User: How can a small protein grip a site that combines an exposed strand edge, which needs hydrogen bonds, with greasy helical patches ringed by charges? My target is a nucleic acid-binding protein from Bacilli, possibly one domain of it, and the design is a 94-residue minibinder.

Target: MKWSLNELGQIGSTPFHFEEVVNVADSIVKRNSEITAISPAQVSGFFVVDSLGLLGSFKVSVRVTLPSTRSLKLVEVPLDFEVSEYYVSHRTRDLSRFDANDVVIILEDDILDLNQAVEDNILLQIPTRILTAEEEASADLPQGKGWEVSEDGRNNQKQKDKDTIDPRLAKLKDFFDKKN

Starting binder: SNYFGGLIFKFSDGSLVYPNPEVFDPLVKELPERYQKLARKFFGSKDRQVQIDFAVFMIQIFQILETEPNEDKADVLVKRKLMKILDELERLSQ

A model of the two together, with the target as the first chain:
């Protein structure tokens, strides 16, 4: 389901209510390969234009299946959450009307894609602890597809080789440095 | 100081990453005051479970940066993910 900012801008102060079933299974696994299954997302809420701009306010209910961060056993995680976001044109130059508590989404094509908005928010809601009830008492270190965390008996060795730049940390640092 | 609790990330391509929460300091300054306070509390935490949780959070950030080519969108997702982990850590610390 997609709307242009022009269409949504004509809503005004009277809320436009919607209720949708959103399927993101094929797209979301490309963004988080640990997801093995996801239910259809039940989405209900509204859009409204207020003094700050176009606000979307909606609830999402979905079940996401991922490996336990401890044992890799599959766990179905129920996610029930609310989204409150302002949507602005990609041509917007001044966001100073928004404060730090406002969530502001820049729409690249001035098109709101509900599937994309729901998918982004599902990825944000995935917890850092994905455990079975039995595993909640364990202190084992986390792992996943293509990664693991370990105790480091070699911390002192890596400190001696500090000229080596890890590409993932360099990418994160470059991301933040571009904003200044 | 750039070692977080003596943990190391091992990736399947053979790369090793030492988690360093200070890399997020510029982003934290852009967050509401509540989250800046939570970051000061948890980034320096010696609680082993907090360090483990933050390690998984960093993996989730790397996934966002690897899969979202639009820098403005990636910035929003990273900021929101950081706020989510800080809320989660606060809730779990009760």
């Amino acid at each position: 389901m997609k709307w242009s900012l022009n269409e949504l801008g004509q809503i005004g102060s009277t809320p436009f209510h919607f209720e949708e079933v959103v399927n993101v299974a094929d797209s979301i696994v490309k963004r988080n390969s640990e997801i093995t299954a996801i239910s259809p997302a039940q989405v209900s809420g509204f859009f409204v234009v207020d003094s700050l701009g176009l606000l979307g306010s909606f609830k999402v209910s979905v079940r996401v299946t991922l490996p336990s961060t401890r044992s890799l056993k599959l766990v179905e995680v129920p996610l029930d959450f609310e989204v409150s976001e302002y949507y602005v044109s990609h041509r917007t130059r001044d966001l100073s009307r928004f404060d730090a508590n406002d969530v502001v989404i820049i729409l690249e094509d001035d098109i709101l894609d509900l599937n994309q908005a729901v998918e982004d928010n599902i990825l944000l809601q995935i917890p850092t602890r994905i455990l079975t009830a039995e595993e909640e008492a364990s202190a084992d270190l986390p792992q996943g597809k293509g990664w693991e965390v370990s105790e480091d008996g070699r911390n002192n060795q890596k400190q001696k080789d500090k000229d080596t730049i890890d590409p993932r940390l360099a990418k994160l640092k470059d991301f933040f440095d571009k904003k200044n | 100081s750039n070692y977080f609790g003596g943990l190391i990330f091992k990736f399947s391509d053979g790369s090793l990453v030492y988690p360093n929460p200070e890399v997020f300091d510029p982003l934290v300054k852009e967050l509401p005051e509540r989250y800046q306070k939570l970051a000061r509390k948890f980034f320096g935490s010696k609680d082993r479970q907090v360090q483990i949780d933050f390690a998984v959070f960093m993996i989730q950030i790397f996934q966002i940066l690897e899969t979202e080519p639009n820098e403005d969108k990636a910035d929003v997702l990273v900021k929101r993910k950081l706020m989510k982990i800080l809320d989660e850590l606060e809730r779990l610390s009760q």

Expert: It has to match both chemistries. The starting binder pairs its first strand with that edge and lays helices against the surrounding surface. All structures and binding effects described here are computed predictions, not laboratory measurements.

User: Is binding gained or reduced with Asp75 to Lys?

Expert: Gained, by a large predicted margin. In binder helix 4, Asp75 touches target Phe175 and forms a salt bridge with Lys179. Lysine gives up that bridge but lies against target Phe175 and Phe176 and hydrogen-bonds to the Phe175 backbone. Its hydrocarbon stem probably suits this aromatic patch better than a short acid does. The replacement is kept.

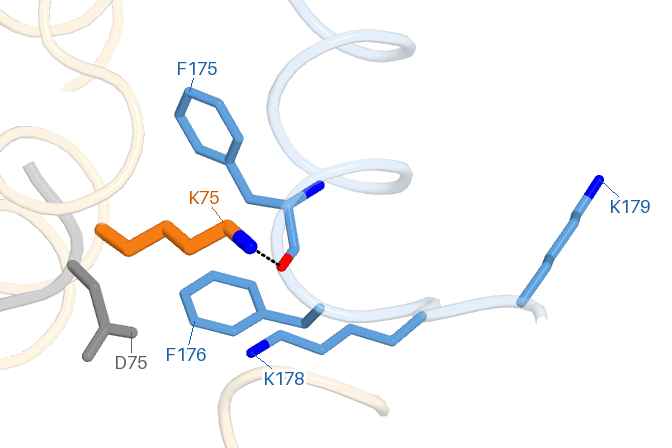
Asp75 to Lys, old side chain gray and new orange, with target Phe175, Phe176, Lys178 and Lys179 in blue. The close-ups each come from a single predicted structure, whose polar contacts are dashed; the text follows the consensus of the predictions, so the two can differ.

User: After Arg80 to Lys and Ile85 to Phe, how well does it bind?

Expert: Probably better than before, and both helix 4 replacements carry forward. Lys80 retains arginine's contacts with target Glu85, Val103, Asn121 and Leu124, while Phe85, like isoleucine, rests on target Thr128. Binder Glu88 also gains contacts with that threonine. The fit may be closer, but neither replacement can be credited alone.

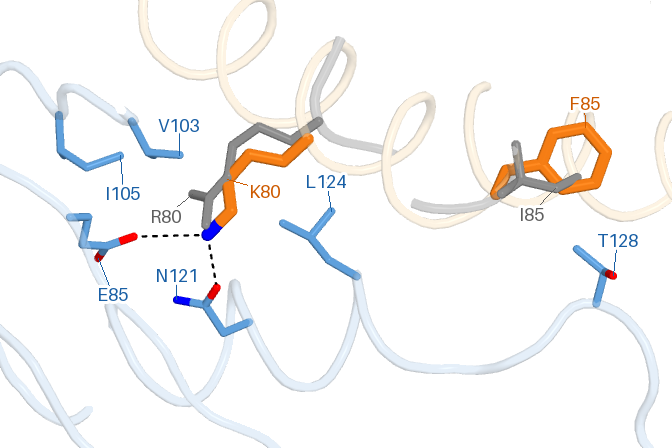
Arg80 to Lys and Ile85 to Phe, with target Glu85, Val103, Asn121, Leu124 and Thr128.

User: Would a variant with Ile59 to Gln, Glu71 to Lys and Leu92 to Phe bind better or worse than the best design so far?

Expert: Neither; the prediction is about the same, so it is set aside. Positions 59 and 92 still meet target Trp147 and Arg129, respectively. Lys71 stays against target Phe175 and adds a salt bridge to Asp174, without net benefit.

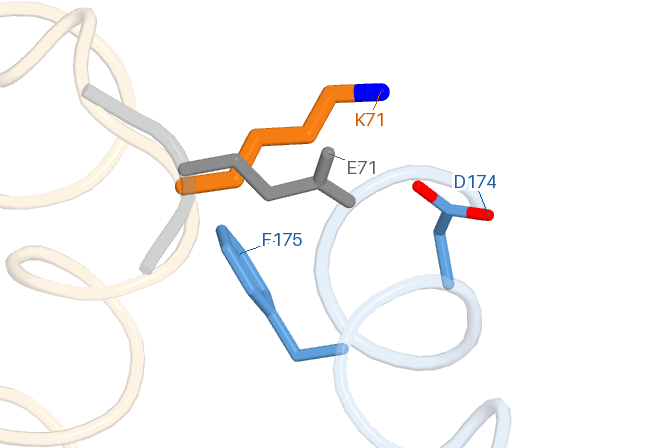
Glu71 to Lys, with target Asp174 and Phe175.

User: In what direction, if any, would Leu65 to Ile, Asn70 to Asp and Lys73 to Arg move binding?

Expert: It is predicted to stay put, and none is kept. Ile65, in helix 3, adds contact with target Lys171. In the following loop, Asp70 trades a hydrogen bond to target Glu108 for a like-charge encounter. Arg73 preserves the bridge to target Asp120 but approaches positive Arg31. These effects may cancel.

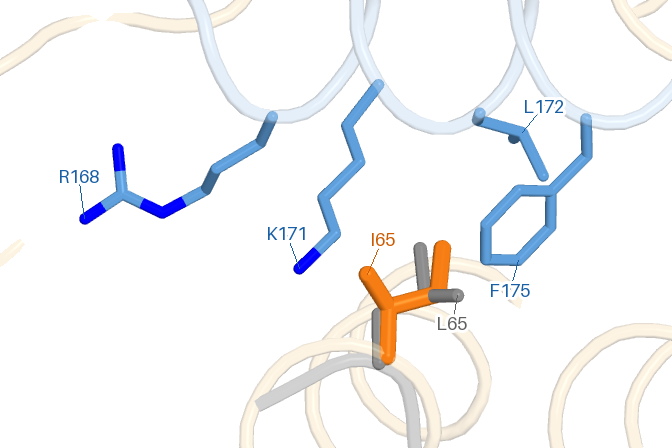
Leu65 to Ile, with target Lys171, Leu172 and Phe175.

User: Does binding survive Phe9 to Arg, Val17 to Arg and Leu27 to Met intact?

Expert: Yes, it is modelled as about unchanged, though the binder shifts. On the strands, position 9 lets go of target Val149, and position 17 leaves target Asp166 and Leu169 to graze Lys162 and Thr164. Met27 keeps leucine's contact with target Phe176. New contacts from helices 3 and 4 may compensate. The variant is not adopted.

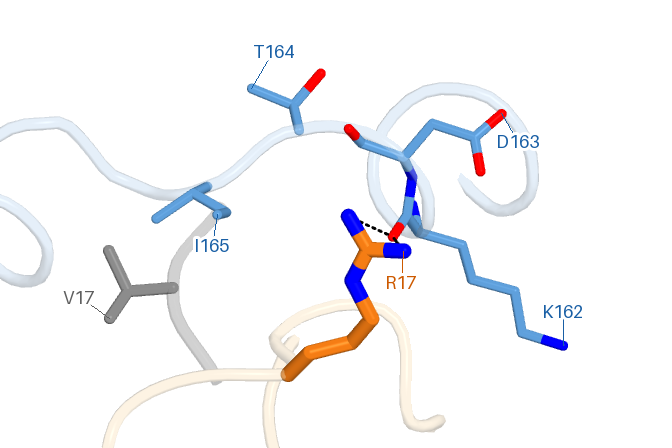
Val17 to Arg, with the old binder overlaid on the new pose, beside target Lys162 and Thr164.

User: Is binding gained or reduced with Lys84 to Asn?

Expert: Neither, according to the prediction. Lys84, in helix 4, leans on target Leu124 and hydrogen-bonds to Gln125. Asparagine bonds to the Leu124 backbone instead, apparently an even exchange. Lysine stays.

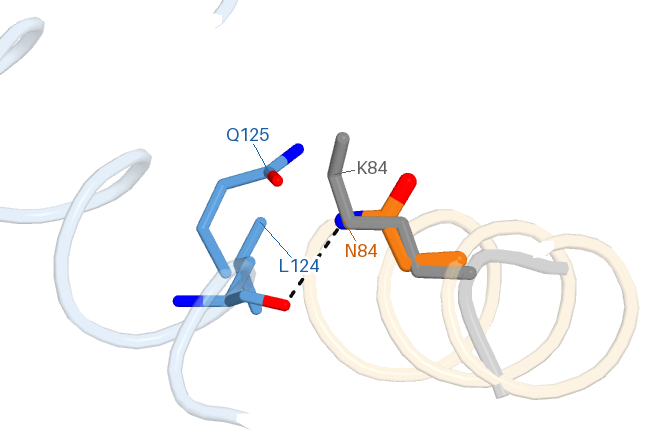
Lys84 to Asn, with target Leu124 and Gln125.

User: After Phe9 to Ile, Leu16 to Ile and Lys75 to Leu, how well does it bind?

Expert: Probably better than before, and all three are kept. Ile9 only brushes target Val149, where phenylalanine made firm contact, and position 16 still just grazes target Asp166. Leu75 lies against target Phe175 and Lys179 rather than Phe175 and Phe176, while binder Phe24 picks up Phe176. An uncharged side chain may suit this spot beside a lysine, but its share of the gain is not isolated.

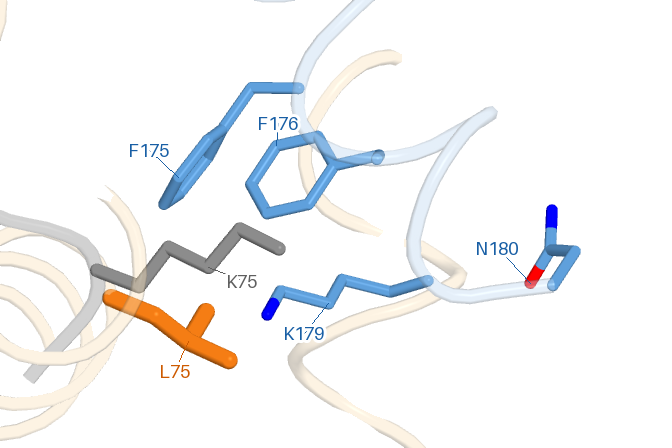
Lys75 to Leu, with target Phe175, Phe176 and Lys179.

User: Would a variant with Phe62 to Tyr and Leu77 to Ile bind better or worse than the best design so far?

Expert: Worse, the prediction says, so both are dropped. Tyr62, in helix 3, keeps contact with target Arg168 and Leu172 and adds a hydrogen bond to the Leu169 backbone. In helix 4, Leu77 nestles against target Asp120 and Leu124, whereas isoleucine scarcely reaches Leu124. Either lost packing or the cost of accommodating a hydroxyl could be responsible.

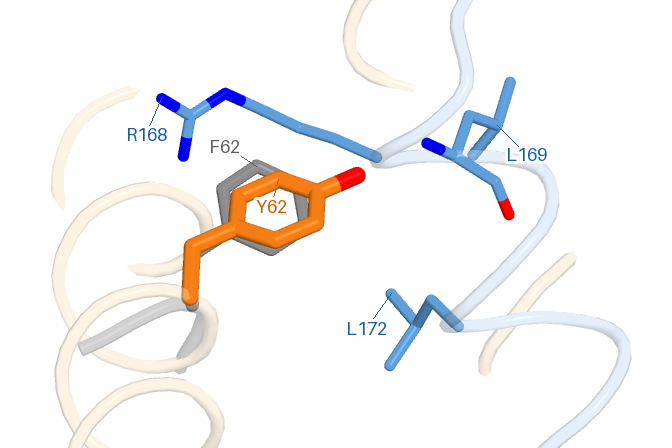
Phe62 to Tyr, with target Arg168, Leu169 and Leu172.

User: In what direction, if any, would Asn70 to His move binding?

Expert: No movement is predicted. This loop residue swaps its hydrogen bond with target Glu108 for simple packing against it, suggesting the bond is dispensable. Asparagine remains.

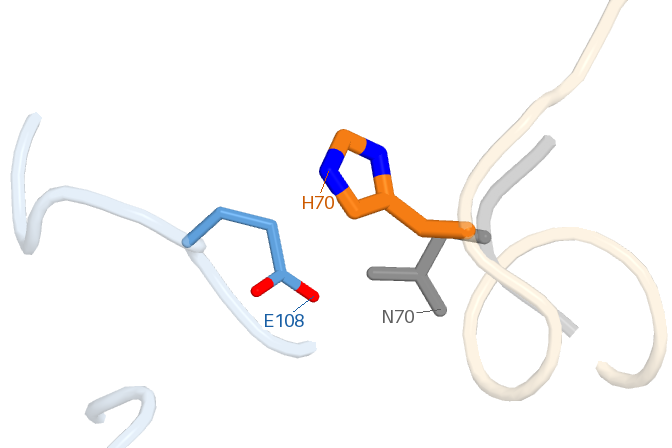
Asn70 to His, with target Glu108.

User: Does binding survive Gly6 to Asn and Lys81 to Arg intact?

Expert: Yes, intact but no stronger in the prediction, so neither is kept. Position 6 bonds to target Asp152 through its backbone, which asparagine also supplies. Arg81 still touches target Leu124 and bonds to the Ile126 backbone, though lysine's bond to the Leu124 backbone goes.

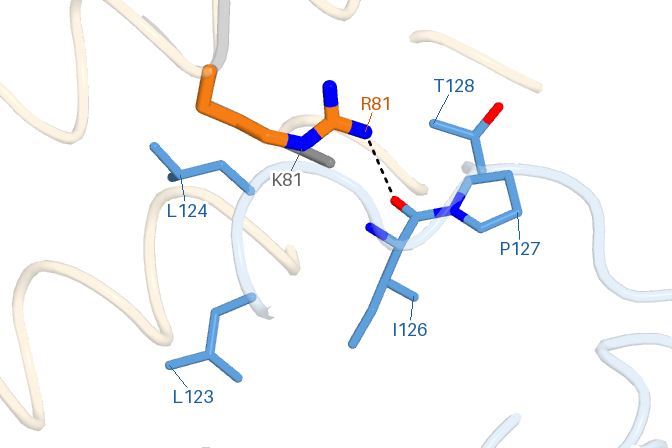
Lys81 to Arg, with target Leu124 and Ile126.

User: Is binding gained or reduced with Gln63 to Arg?

Expert: Neither; computed binding is unchanged. From helix 3, glutamine hardly reaches target Asn32, while arginine settles against it and pairs with Glu34. The cost of pulling charges from water may offset the new bridge. Glutamine stays.

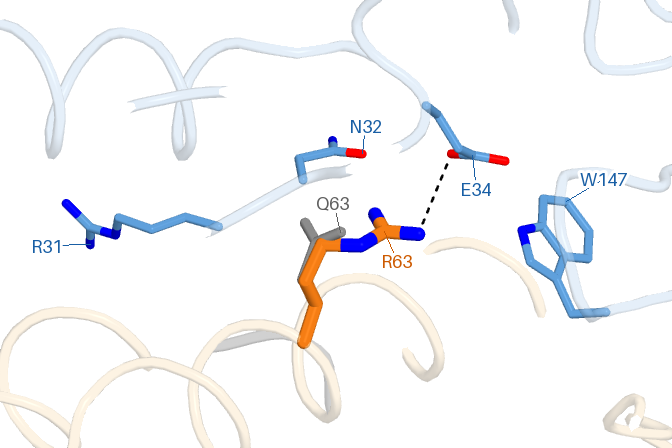
Gln63 to Arg, with target Asn32 and Glu34.

User: After Leu27 to Phe, how well does it bind?

Expert: Probably about as well as before, so leucine stays. From helix 1, leucine touches target Phe176, and the ring also reaches Leu172 and Phe175. However, binder Phe24 and Phe62 lose contacts on that patch, so packing seems merely redistributed.

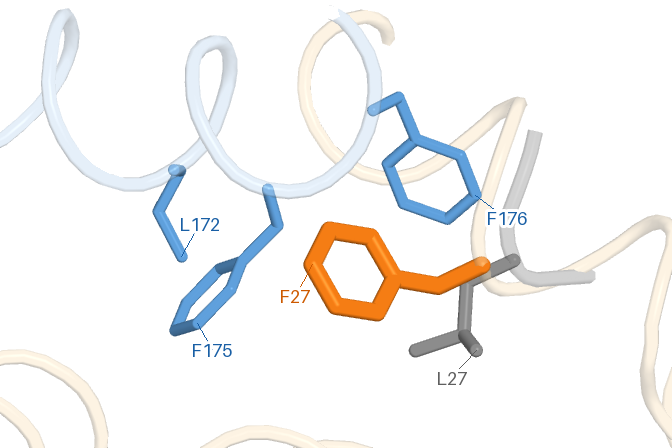
Leu27 to Phe, with target Leu172, Phe175 and Phe176.

User: In what direction, if any, would Thr67 to Asp move binding?

Expert: It is expected to hold level. Both residues touch target Arg31 from helix 3, and aspartate adds a salt bridge to it. The contacts do not clearly explain the lack of gain. Threonine is retained.

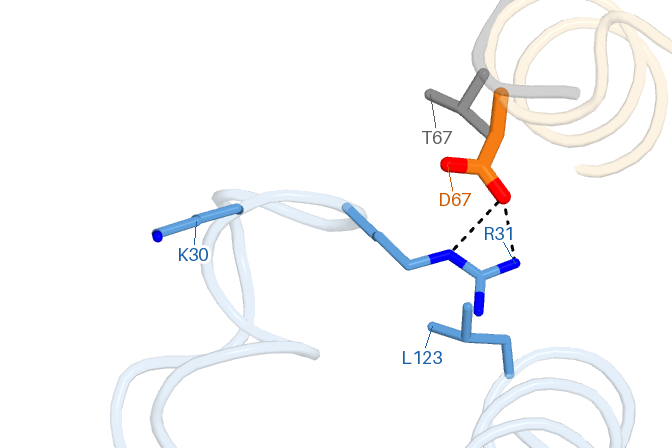
Thr67 to Asp, with target Lys30, Arg31 and Leu123.

User: Does binding survive Leu31 to Ile intact?

Expert: Yes, with no predicted change. Either side chain only skims target Ala100 from a binder loop, so probably little is at stake. Leucine stays.

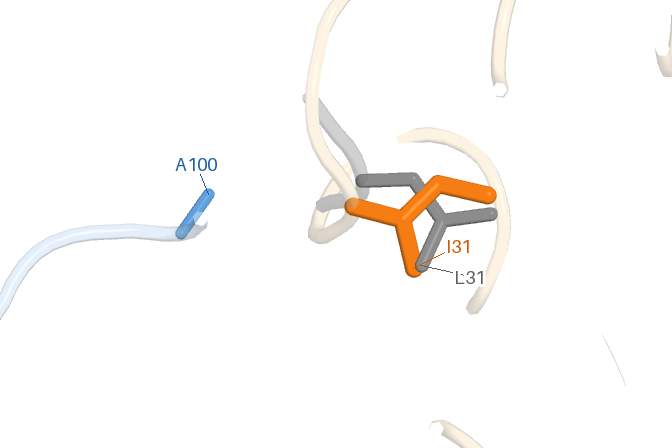
Leu31 to Ile, with target Ala100.

User: Does binding hold with Leu27 to Met and Arg48 to Met?

Expert: Yes, at about the same modelled level, and neither is carried forward. Met27 maintains contact with target Phe176. Met48, in helix 3, loses arginine's salt bridge to target Glu151, which suggests that pair is not essential.

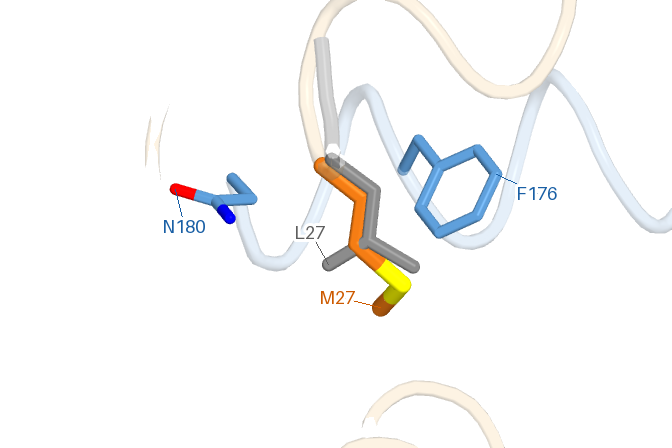
Leu27 to Met, with target Phe176 and Asn180.

User: Which design ranks best overall?

Expert: The one carrying Phe9 to Ile, Leu16 to Ile, Asp75 to Leu, Arg80 to Lys and Ile85 to Phe. It is predicted to bind far better than the start, with a confidently modelled interface.

Final binder: SNYFGGLIIKFSDGSIVYPNPEVFDPLVKELPERYQKLARKFFGSKDRQVQIDFAVFMIQIFQILETEPNEDKALVLVKKKLMKFLDELERLSQ

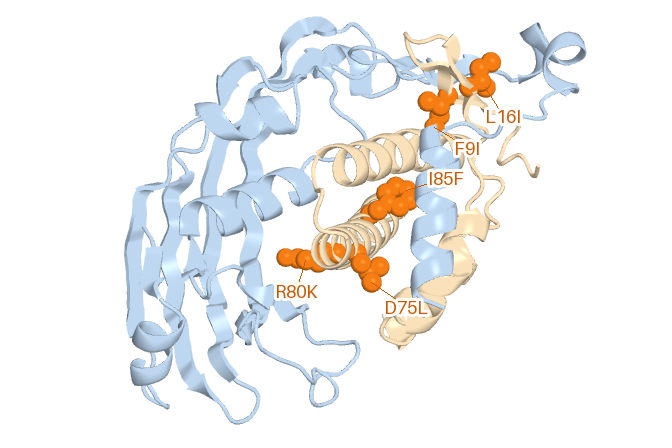
The final complex, target pale blue and binder pale orange, with side chains that differ from the start as orange spheres.

User: What does this target want from a binder?

Expert: The predictions favor backbone pairing from binder positions 6, 8, 10 and 12 along target Gly146 to Asp152, flanked by nonpolar binder residues such as Phe11, Ile52 and Val56. They also favor hydrophobic cover for target Leu172, Phe175 and Phe176, from binder positions 24, 27, 62, 65 and 75. Position 75 gives the clearest lesson: lysine far outranks aspartate, and leucine appears in the best design.

Around target Leu124 and Thr128, the favored binder offers Leu77, Lys80, Lys81 and Phe85, mixing packing with hydrogen bonds. Its Asp13 and Asp53 pair with target Arg168 and Arg129, though no variant tests them.

The predictions argue against aspartate at 75, and against tyrosine at 62 combined with isoleucine at 77. They give little reason to chase extra salt bridges, since variants adding them at 63, 67 or 71 rank no higher.